# Mutating a minibinder against a bacterial cytochrome c domain-containing protein

The target was a bacterial cytochrome c domain-containing protein.

Target sequence: MKLFGGKTKQKTGNCCGDGCTPETMQQAETKKNSSGIKVLGGGCAKCHELENAVKEALAELEMDTSVEMVTDFAQIAAYGVMTTPALVIDGKVVSYGKVLKKEEAKDIIQKARG

Starting binder: PEELIREIKRRLRDFVVDYLDENPKASKRTIRIGLREVLKRNYGDVLSEEEIRDIINEVADEAMEIARRRRNS

Backbone model:
Amino acid sequence: MKLFGGKTKQKTGNCCGDGCTPETMQQAETKKNSSGIKVLGGGCAKCHELENAVKEALAELEMDTSVEMVTDFAQIAAYGVMTTPALVIDGKVVSYGKVLKKEEAKDIIQKARG
Amino acid sequence: PEELIREIKRRLRDFVVDYLDENPKASKRTIRIGLREVLKRNYGDVLSEEEIRDIINEVADEAMEIARRRRNS
Repeated sequence: MKLFGGKTKQKTGNCCGDGCTPETMQQAETKKNSSGIKVLGGGCAKCHELENAVKEALAELEMDTSVEMVTDFAQIAAYGVMTTPALVIDGKVVSYGKVLKKEEAKDIIQKARG
Repeated sequence: PEELIREIKRRLRDFVVDYLDENPKASKRTIRIGLREVLKRNYGDVLSEEEIRDIINEVADEAMEIARRRRNS
């Protein structure tokens, strides 16, 4: 199993070419400023707690519960945050440096999307 | 500016150490790239390129050593 690739190695679908080219990089940049909810962090327990709280909040608001975890240091830093976990809604950092409880996440989501 | 730079270094050091505690295999190169991005975004108007480079070098070295020490305790 190929879980550890140190270098630029494929394995996200297509091996080389279409999925790994400028198209992939553009998608990442677009997601910075497009719709979507992301949790920034190194994949720690606190990051998962935040993800869970956000998913619960989204479910109560009857919204799509998809949340993307961003774990690459350079991608996290590109948002300009200096603490993790952080929450991004529709390209905007709305919280950082804390694990939101469900009620806090609901309020923030409603403000960002309401 | 000396006090500002000291505080920036402290905050970034804490940030990188926290990341490395969860991602001990992260390369120093990736850490340096991220440090440059966050410094330019947050302090690009205030810090010279030389100051940014100095902060990156110092913080990356210190954070890697702190994280290494924590793994050994």

All structures and binding effects described here were computed, and none was measured.

## Round 1: Y19I

With Y19I applied, predicted binding was reduced, and the starting design remained the parent. Tyr19, on the binder's first helix, had lain against target Gly42 and Phe73 and hydrogen-bonded to the backbone of Thr71 and Phe73. The mutant could not be placed reliably, but isoleucine lacks both the ring and the hydroxyl, which probably mattered.

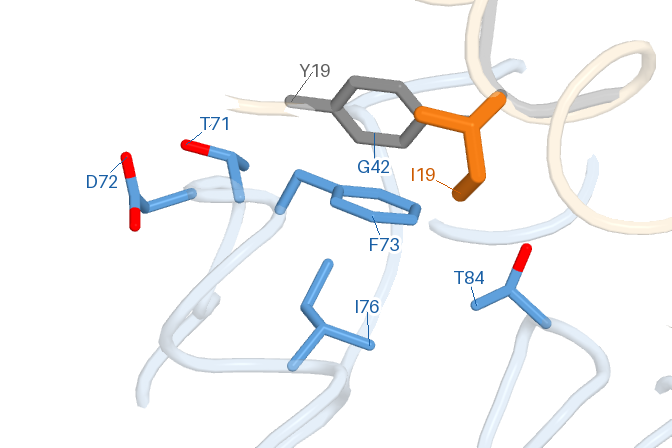
Y19I overlaid on the parent near target Gly42, Thr71 and Phe73, with the old side chain gray, the new one orange and target residues blue. Only one of the repeated predictions is pictured each time, with dashes for its possible hydrogen bonds; a bond that most other predictions lack is treated as absent in the text.

## Round 2: F15E/Y19I/K25I

F15E/Y19I/K25I yielded a binder predicted to grip far less firmly than the parent, with no dependable docking geometry. Besides losing Tyr19, it put a charge on helix 1 where Phe15 had covered target Phe73, Met82 and Thr83, plausibly a poor match for that largely nonpolar patch. The binder's loop residue Lys25 had made no lasting contact.

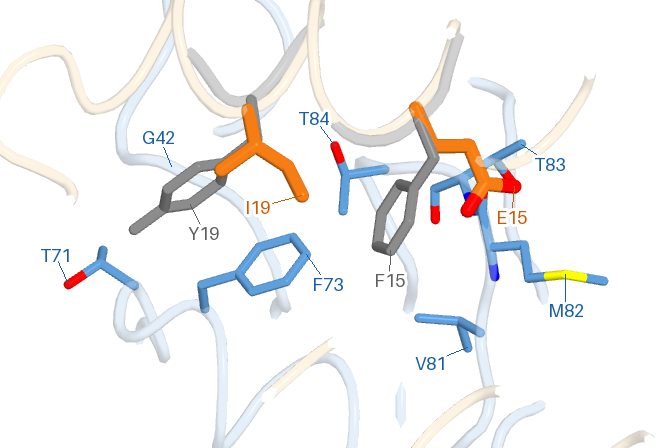
Y19I and F15E overlaid on the parent, near target Gly42, Phe73, Met82 and Thr83.

## Round 3: N23Q/V38L/I52R

N23Q/V38L/I52R was predicted to benefit binding and became the parent. On helix 2, Leu38 kept valine's contacts with target Gly80 and Met82 and also reached Ala77, while binder Asn42 picked up target Met82. In the binder's loop, Gln23 preserved the hydrogen bond to the backbone of target Gly42, and position 52 on helix 3 stayed outside the interface. Better filling by leucine seemed the likeliest cause, though it was never tested alone.

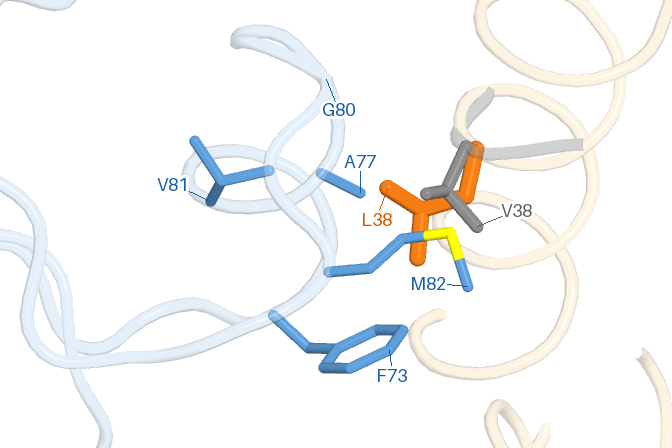
V38L near target Ala77, Gly80 and Met82, with the old binder overlaid on the new complex.

## Round 4: F15Y/L38W

With F15Y/L38W, modelled binding weakened. Binder Tyr15 held target Phe73, Met82 and Thr84 but lost Thr83, and binder Trp38 traded target Ala77 for Val81. The binder's Asn42 and Tyr43 both let go of target Met82, suggesting that the added bulk disturbed neighbouring packing.

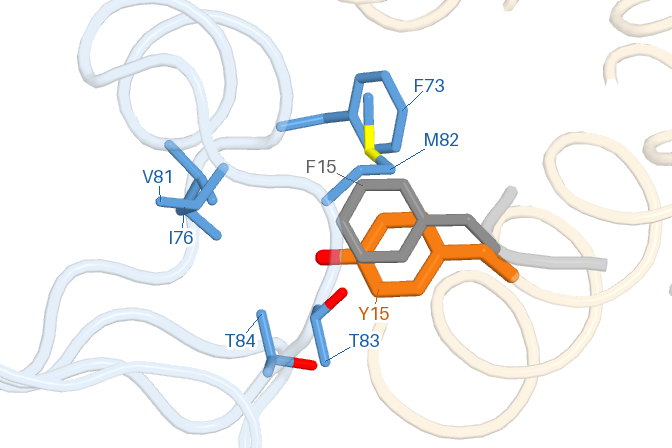
F15Y beside target Phe73, Met82, Thr83 and Thr84.

## Round 5: I31F/N42Y

I31F/N42Y gave a binder expected to hold less firmly than the parent. On helix 2, Phe31 met target Phe73 as isoleucine had, while Tyr42 hydrogen-bonded to the target backbone at Ala78 and Tyr79 instead of Gly80 and no longer touched Met82. Binder Phe15 also lost target Thr83 and Thr84, so the new bonds may have come at the expense of fit elsewhere.

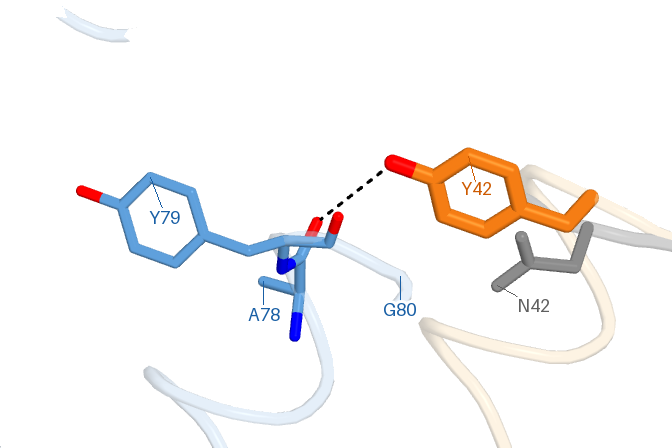
N42Y near target Ala78, Tyr79 and Gly80, with the old binder overlaid on the new complex.

## Round 6: Q23D/L35P/E37L

Q23D/L35P/E37L was computed to be strongly detrimental and gave no trustworthy complex. In the parent, Gln23 had bonded to target Gly42, Leu35 had grazed target Phe73, and Glu37 had rested on target Ala77. Proline inside helix 2 was the natural suspect, since it breaks helical hydrogen bonding, but its effect was not isolated.

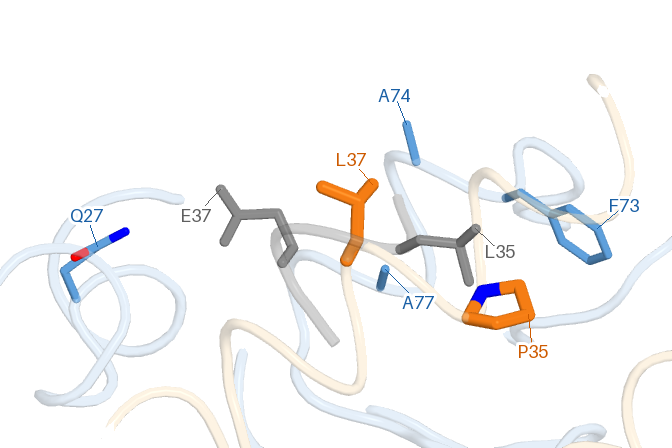
E37L and L35P with target Phe73, Ala74 and Ala77.

## Round 7: E2F/K40R

With E2F/K40R, predicted binding was enhanced, and both mutations were carried forward. Neither position 2 on helix 1 nor position 40 on helix 2 touched the target consistently, before or after, so the contacts did not explain the gain.

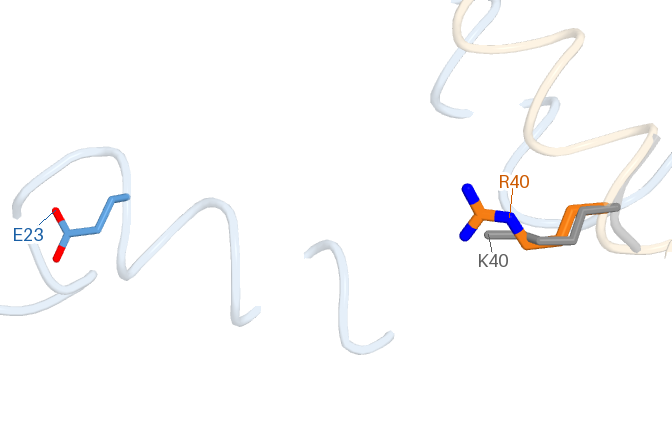
K40R with target Glu23.

## Round 8: L38Y/R41L

L38Y/R41L produced a looser predicted grip than the parent's. Like tryptophan before it, binder Tyr38 exchanged target Ala77 for Val81, and binder Asn42 and Tyr43 again lost target Met82. Further along helix 2, Leu41 still touched target Ala78 but lacked arginine's hydrogen bond to its backbone and the contact with Gly80. Either mutation could have been responsible.

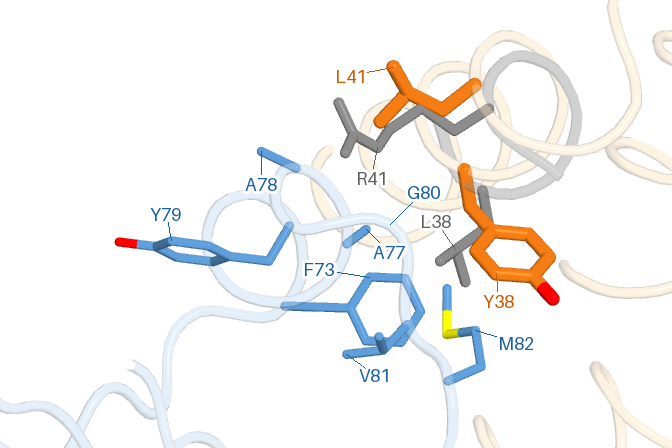
L38Y and R41L beside target Ala77, Ala78, Gly80, Val81 and Met82.

## Round 9: D18E/E37K

D18E/E37K was modelled as beneficial and became the parent. Binder Lys37 lay across target Ala77 and Ala78, where glutamate had reached only Ala77, while binder Arg41 gave up packing against Ala78 but kept its hydrogen bond. Lysine's methylenes may suit these alanines, and its charge the C-terminal end of their helix. Glu18 on helix 1 made no persistent contact, though a contribution could not be excluded.

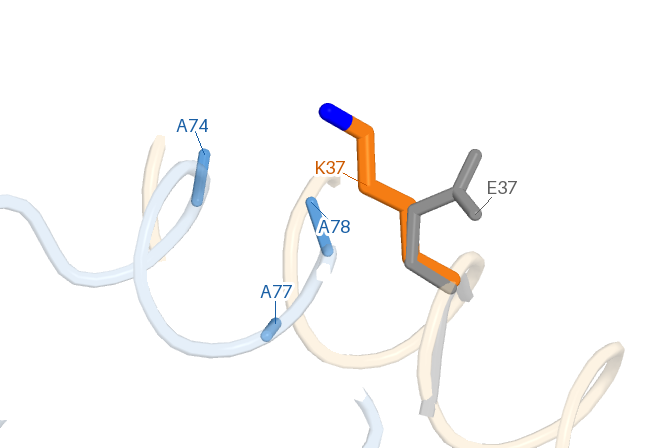
E37K beside target Ala74, Ala77 and Ala78.

## Round 10: Q23N/K37I/R41K

With Q23N/K37I/R41K, binding was expected to fall. Restoring binder Asn23 preserved the bond to target Gly42, although neighbouring Glu22 lost its contact with that glycine. On helix 2, Ile37 reached only target Ala77, and Lys41 touched target Ala78 without arginine's hydrogen bond or its contacts with Tyr79 and Gly80. The thinner coverage may explain the decline.

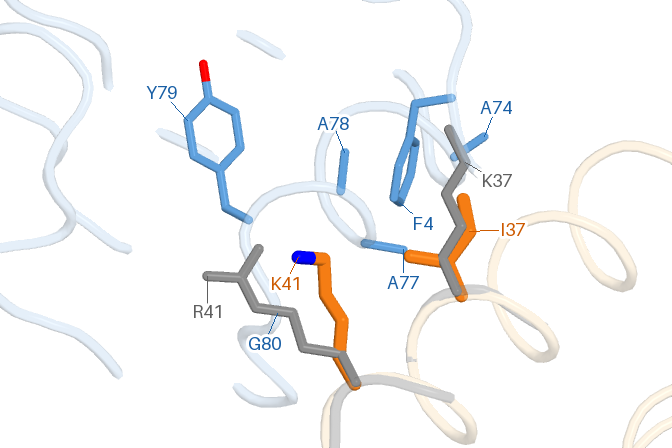
R41K and K37I near target Ala77, Ala78, Tyr79 and Gly80.

## Round 11: T30E

T30E yielded a binder predicted to grip less firmly than the parent. Thr30 on helix 2 had leaned on target Phe73, whereas glutamate brought a negative charge close to target Asp72. Repulsion between the carboxylates, along with the lost packing, was the probable cause.

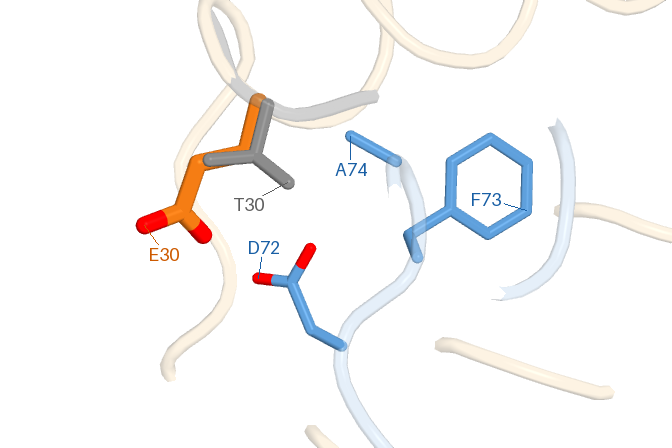
T30E beside target Asp72, Phe73 and Ala74.

## Round 12: V16L/G34F

V16L/G34F was predicted to be severely detrimental, and no convincing bound arrangement emerged. Val16 on helix 1 had touched target Phe73, and Gly34 on helix 2 had just brushed target Phe73, Ala74 and Ala77. Glycine probably allowed a close approach that a phenyl ring would block, although binder Leu16 might also have added crowding.

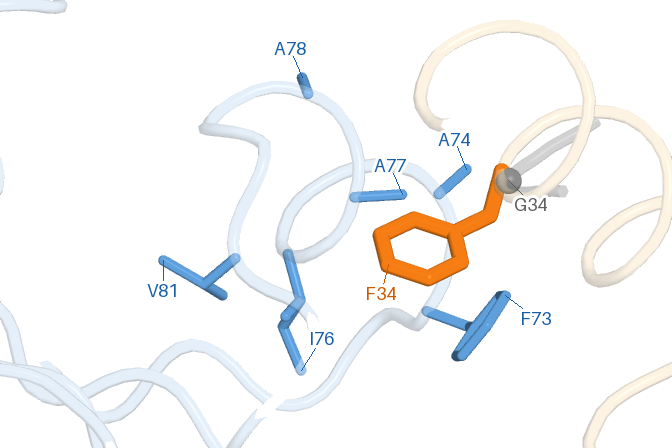
G34F overlaid on the parent, near target Phe73, Ala74 and Ala77.

## Round 13: F15W/K37F

With F15W/K37F, computed binding dropped sharply. Binder Trp15 gained target Ile76 and lost Thr83, while binder Phe37 kept both of lysine's alanine contacts without its charge. Elsewhere in the binder, Thr30 gained target Ala74, Leu35 gained target Phe73, and Arg41 lost target Tyr79. These modest exchanges did not account for so large a drop.

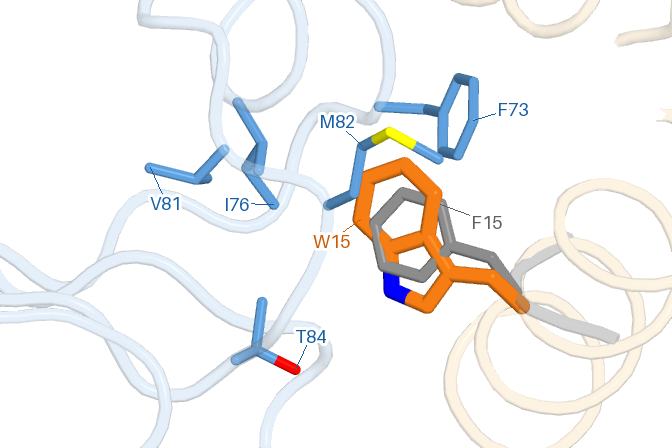
F15W near target Phe73, Ile76 and Met82, with the old binder overlaid on the new complex.

## Round 14: R11L/T30F

R11L/T30F gave a far weaker modelled grip than the parent's. Arg11 on helix 1 had rested against target Met82, and binder Thr30 against target Phe73, but their replacements only skimmed these partners. Binder Ile33 and Lys37 also lost target Ala74 and Ala77, respectively. Added hydrophobicity apparently could not make up for poorer fit.

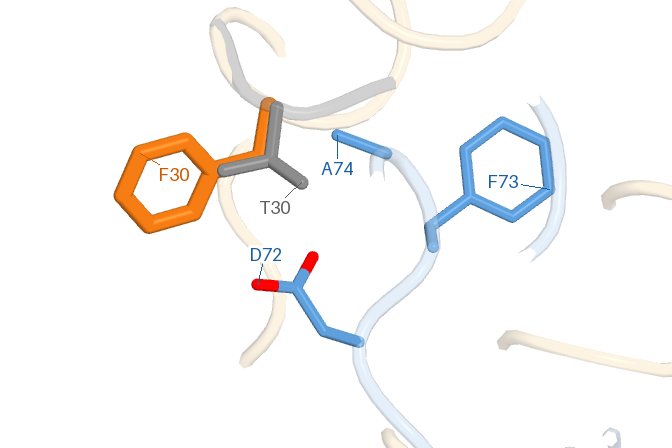
T30F beside target Asp72, Phe73 and Ala74.

## Round 15: P1S

P1S was predicted to help binding and was carried forward. Neither proline nor serine at the binder's N terminus engaged the target steadily, so the interface offered no explanation.

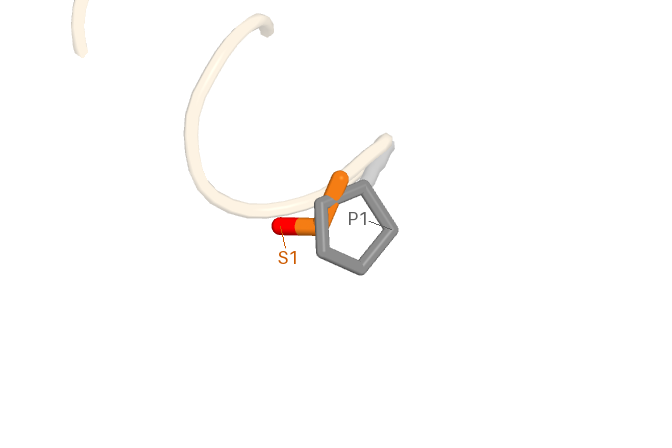
P1S, with the old binder overlaid on the new complex and no target residue near enough to draw.

## Round 16: Y19W/Y43F

With Y19W/Y43F, predicted binding was reduced. Binder Trp19 kept the hydrogen bond to target Thr71 and still lay against Phe73, but lost the bond to Phe73 and the contacts with Gly42 and Ile76. Binder Gln23 and Ile31 also lost packing against target Gly42 and Phe73, respectively. Phe43 on helix 2 still met target Met82, making position 19 the likelier cause.

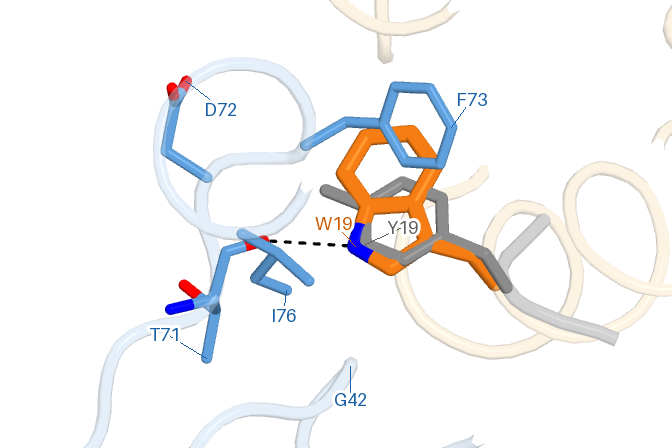
Y19W among target Gly42, Thr71, Phe73 and Ile76.

## Round 17: R41M

R41M yielded a binder expected to grip about as firmly as the parent, which was retained. Binder Met41 lost arginine's hydrogen bond to target Ala78 but lay along Ala78, Tyr79 and Gly80. Covering that stretch, which neither leucine nor lysine had managed, may matter more than charge or the bond itself.

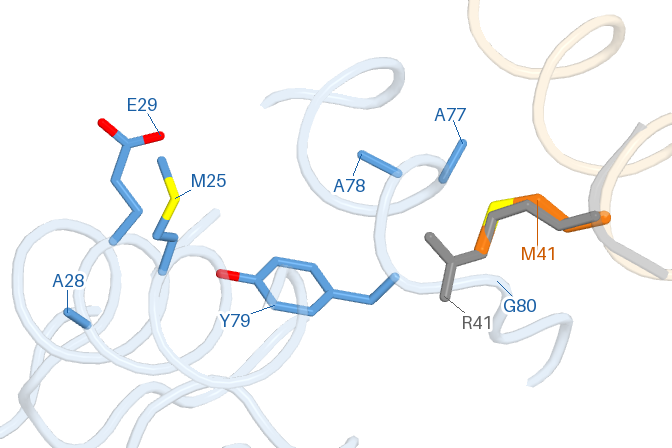
R41M beside target Ala78, Tyr79 and Gly80.

## The resulting design: P1S/E2F/D18E/N23Q/E37K/V38L/K40R/I52R

The best design came from round 15 and also carried the mutations of rounds 3, 7 and 9. It was predicted to bind far better than the starting design, with a confidently modelled interface.

Final binder: SFELIREIKRRLRDFVVEYLDEQPKASKRTIRIGLRKLLRRNYGDVLSEEERRDIINEVADEAMEIARRRRNS

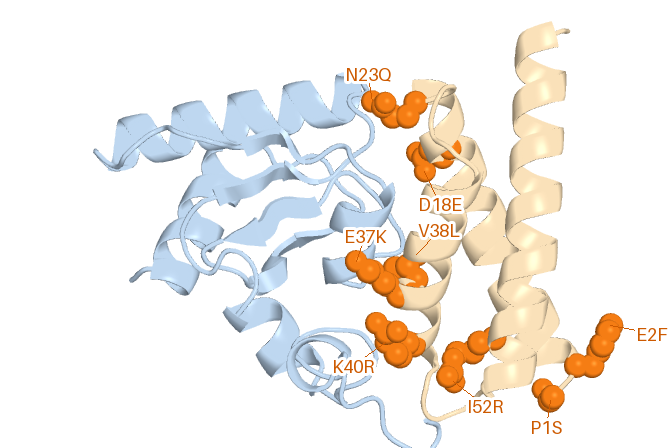
The final complex, with the target pale blue, the binder pale orange and side chains that differ from the start as orange spheres.

## What this target wants from a binder

The predictions favored close, mostly nonpolar packing around target Phe73 and Met82. Binder Phe15 bridged the two, with Val16, Tyr19 and Ile31 around the former and Arg11, Leu12, Leu38, Asn42 and Tyr43 around the latter. The hydrogen bonds went to the target's backbone, from binder Tyr19 to Thr71 and Phe73, Gln23 to Gly42, Arg41 to Ala78, and Asn42 to Gly80.

On the binder, single mutations supported tyrosine at 19, threonine over an acid at 30, and either arginine or methionine at 41. Combined mutations pointed less directly to phenylalanine at 15, glycine at 34, lysine at 37 and leucine at 38.

The predictions disfavored negative charge beside target Asp72, as well as designs carrying an acid at binder position 15, proline within helix 2, or new or larger aromatics at 15, 19, 30, 31, 34, 37, 38 or 42. Each aromatic came with another mutation, so the warning against bulk rests on the overall pattern.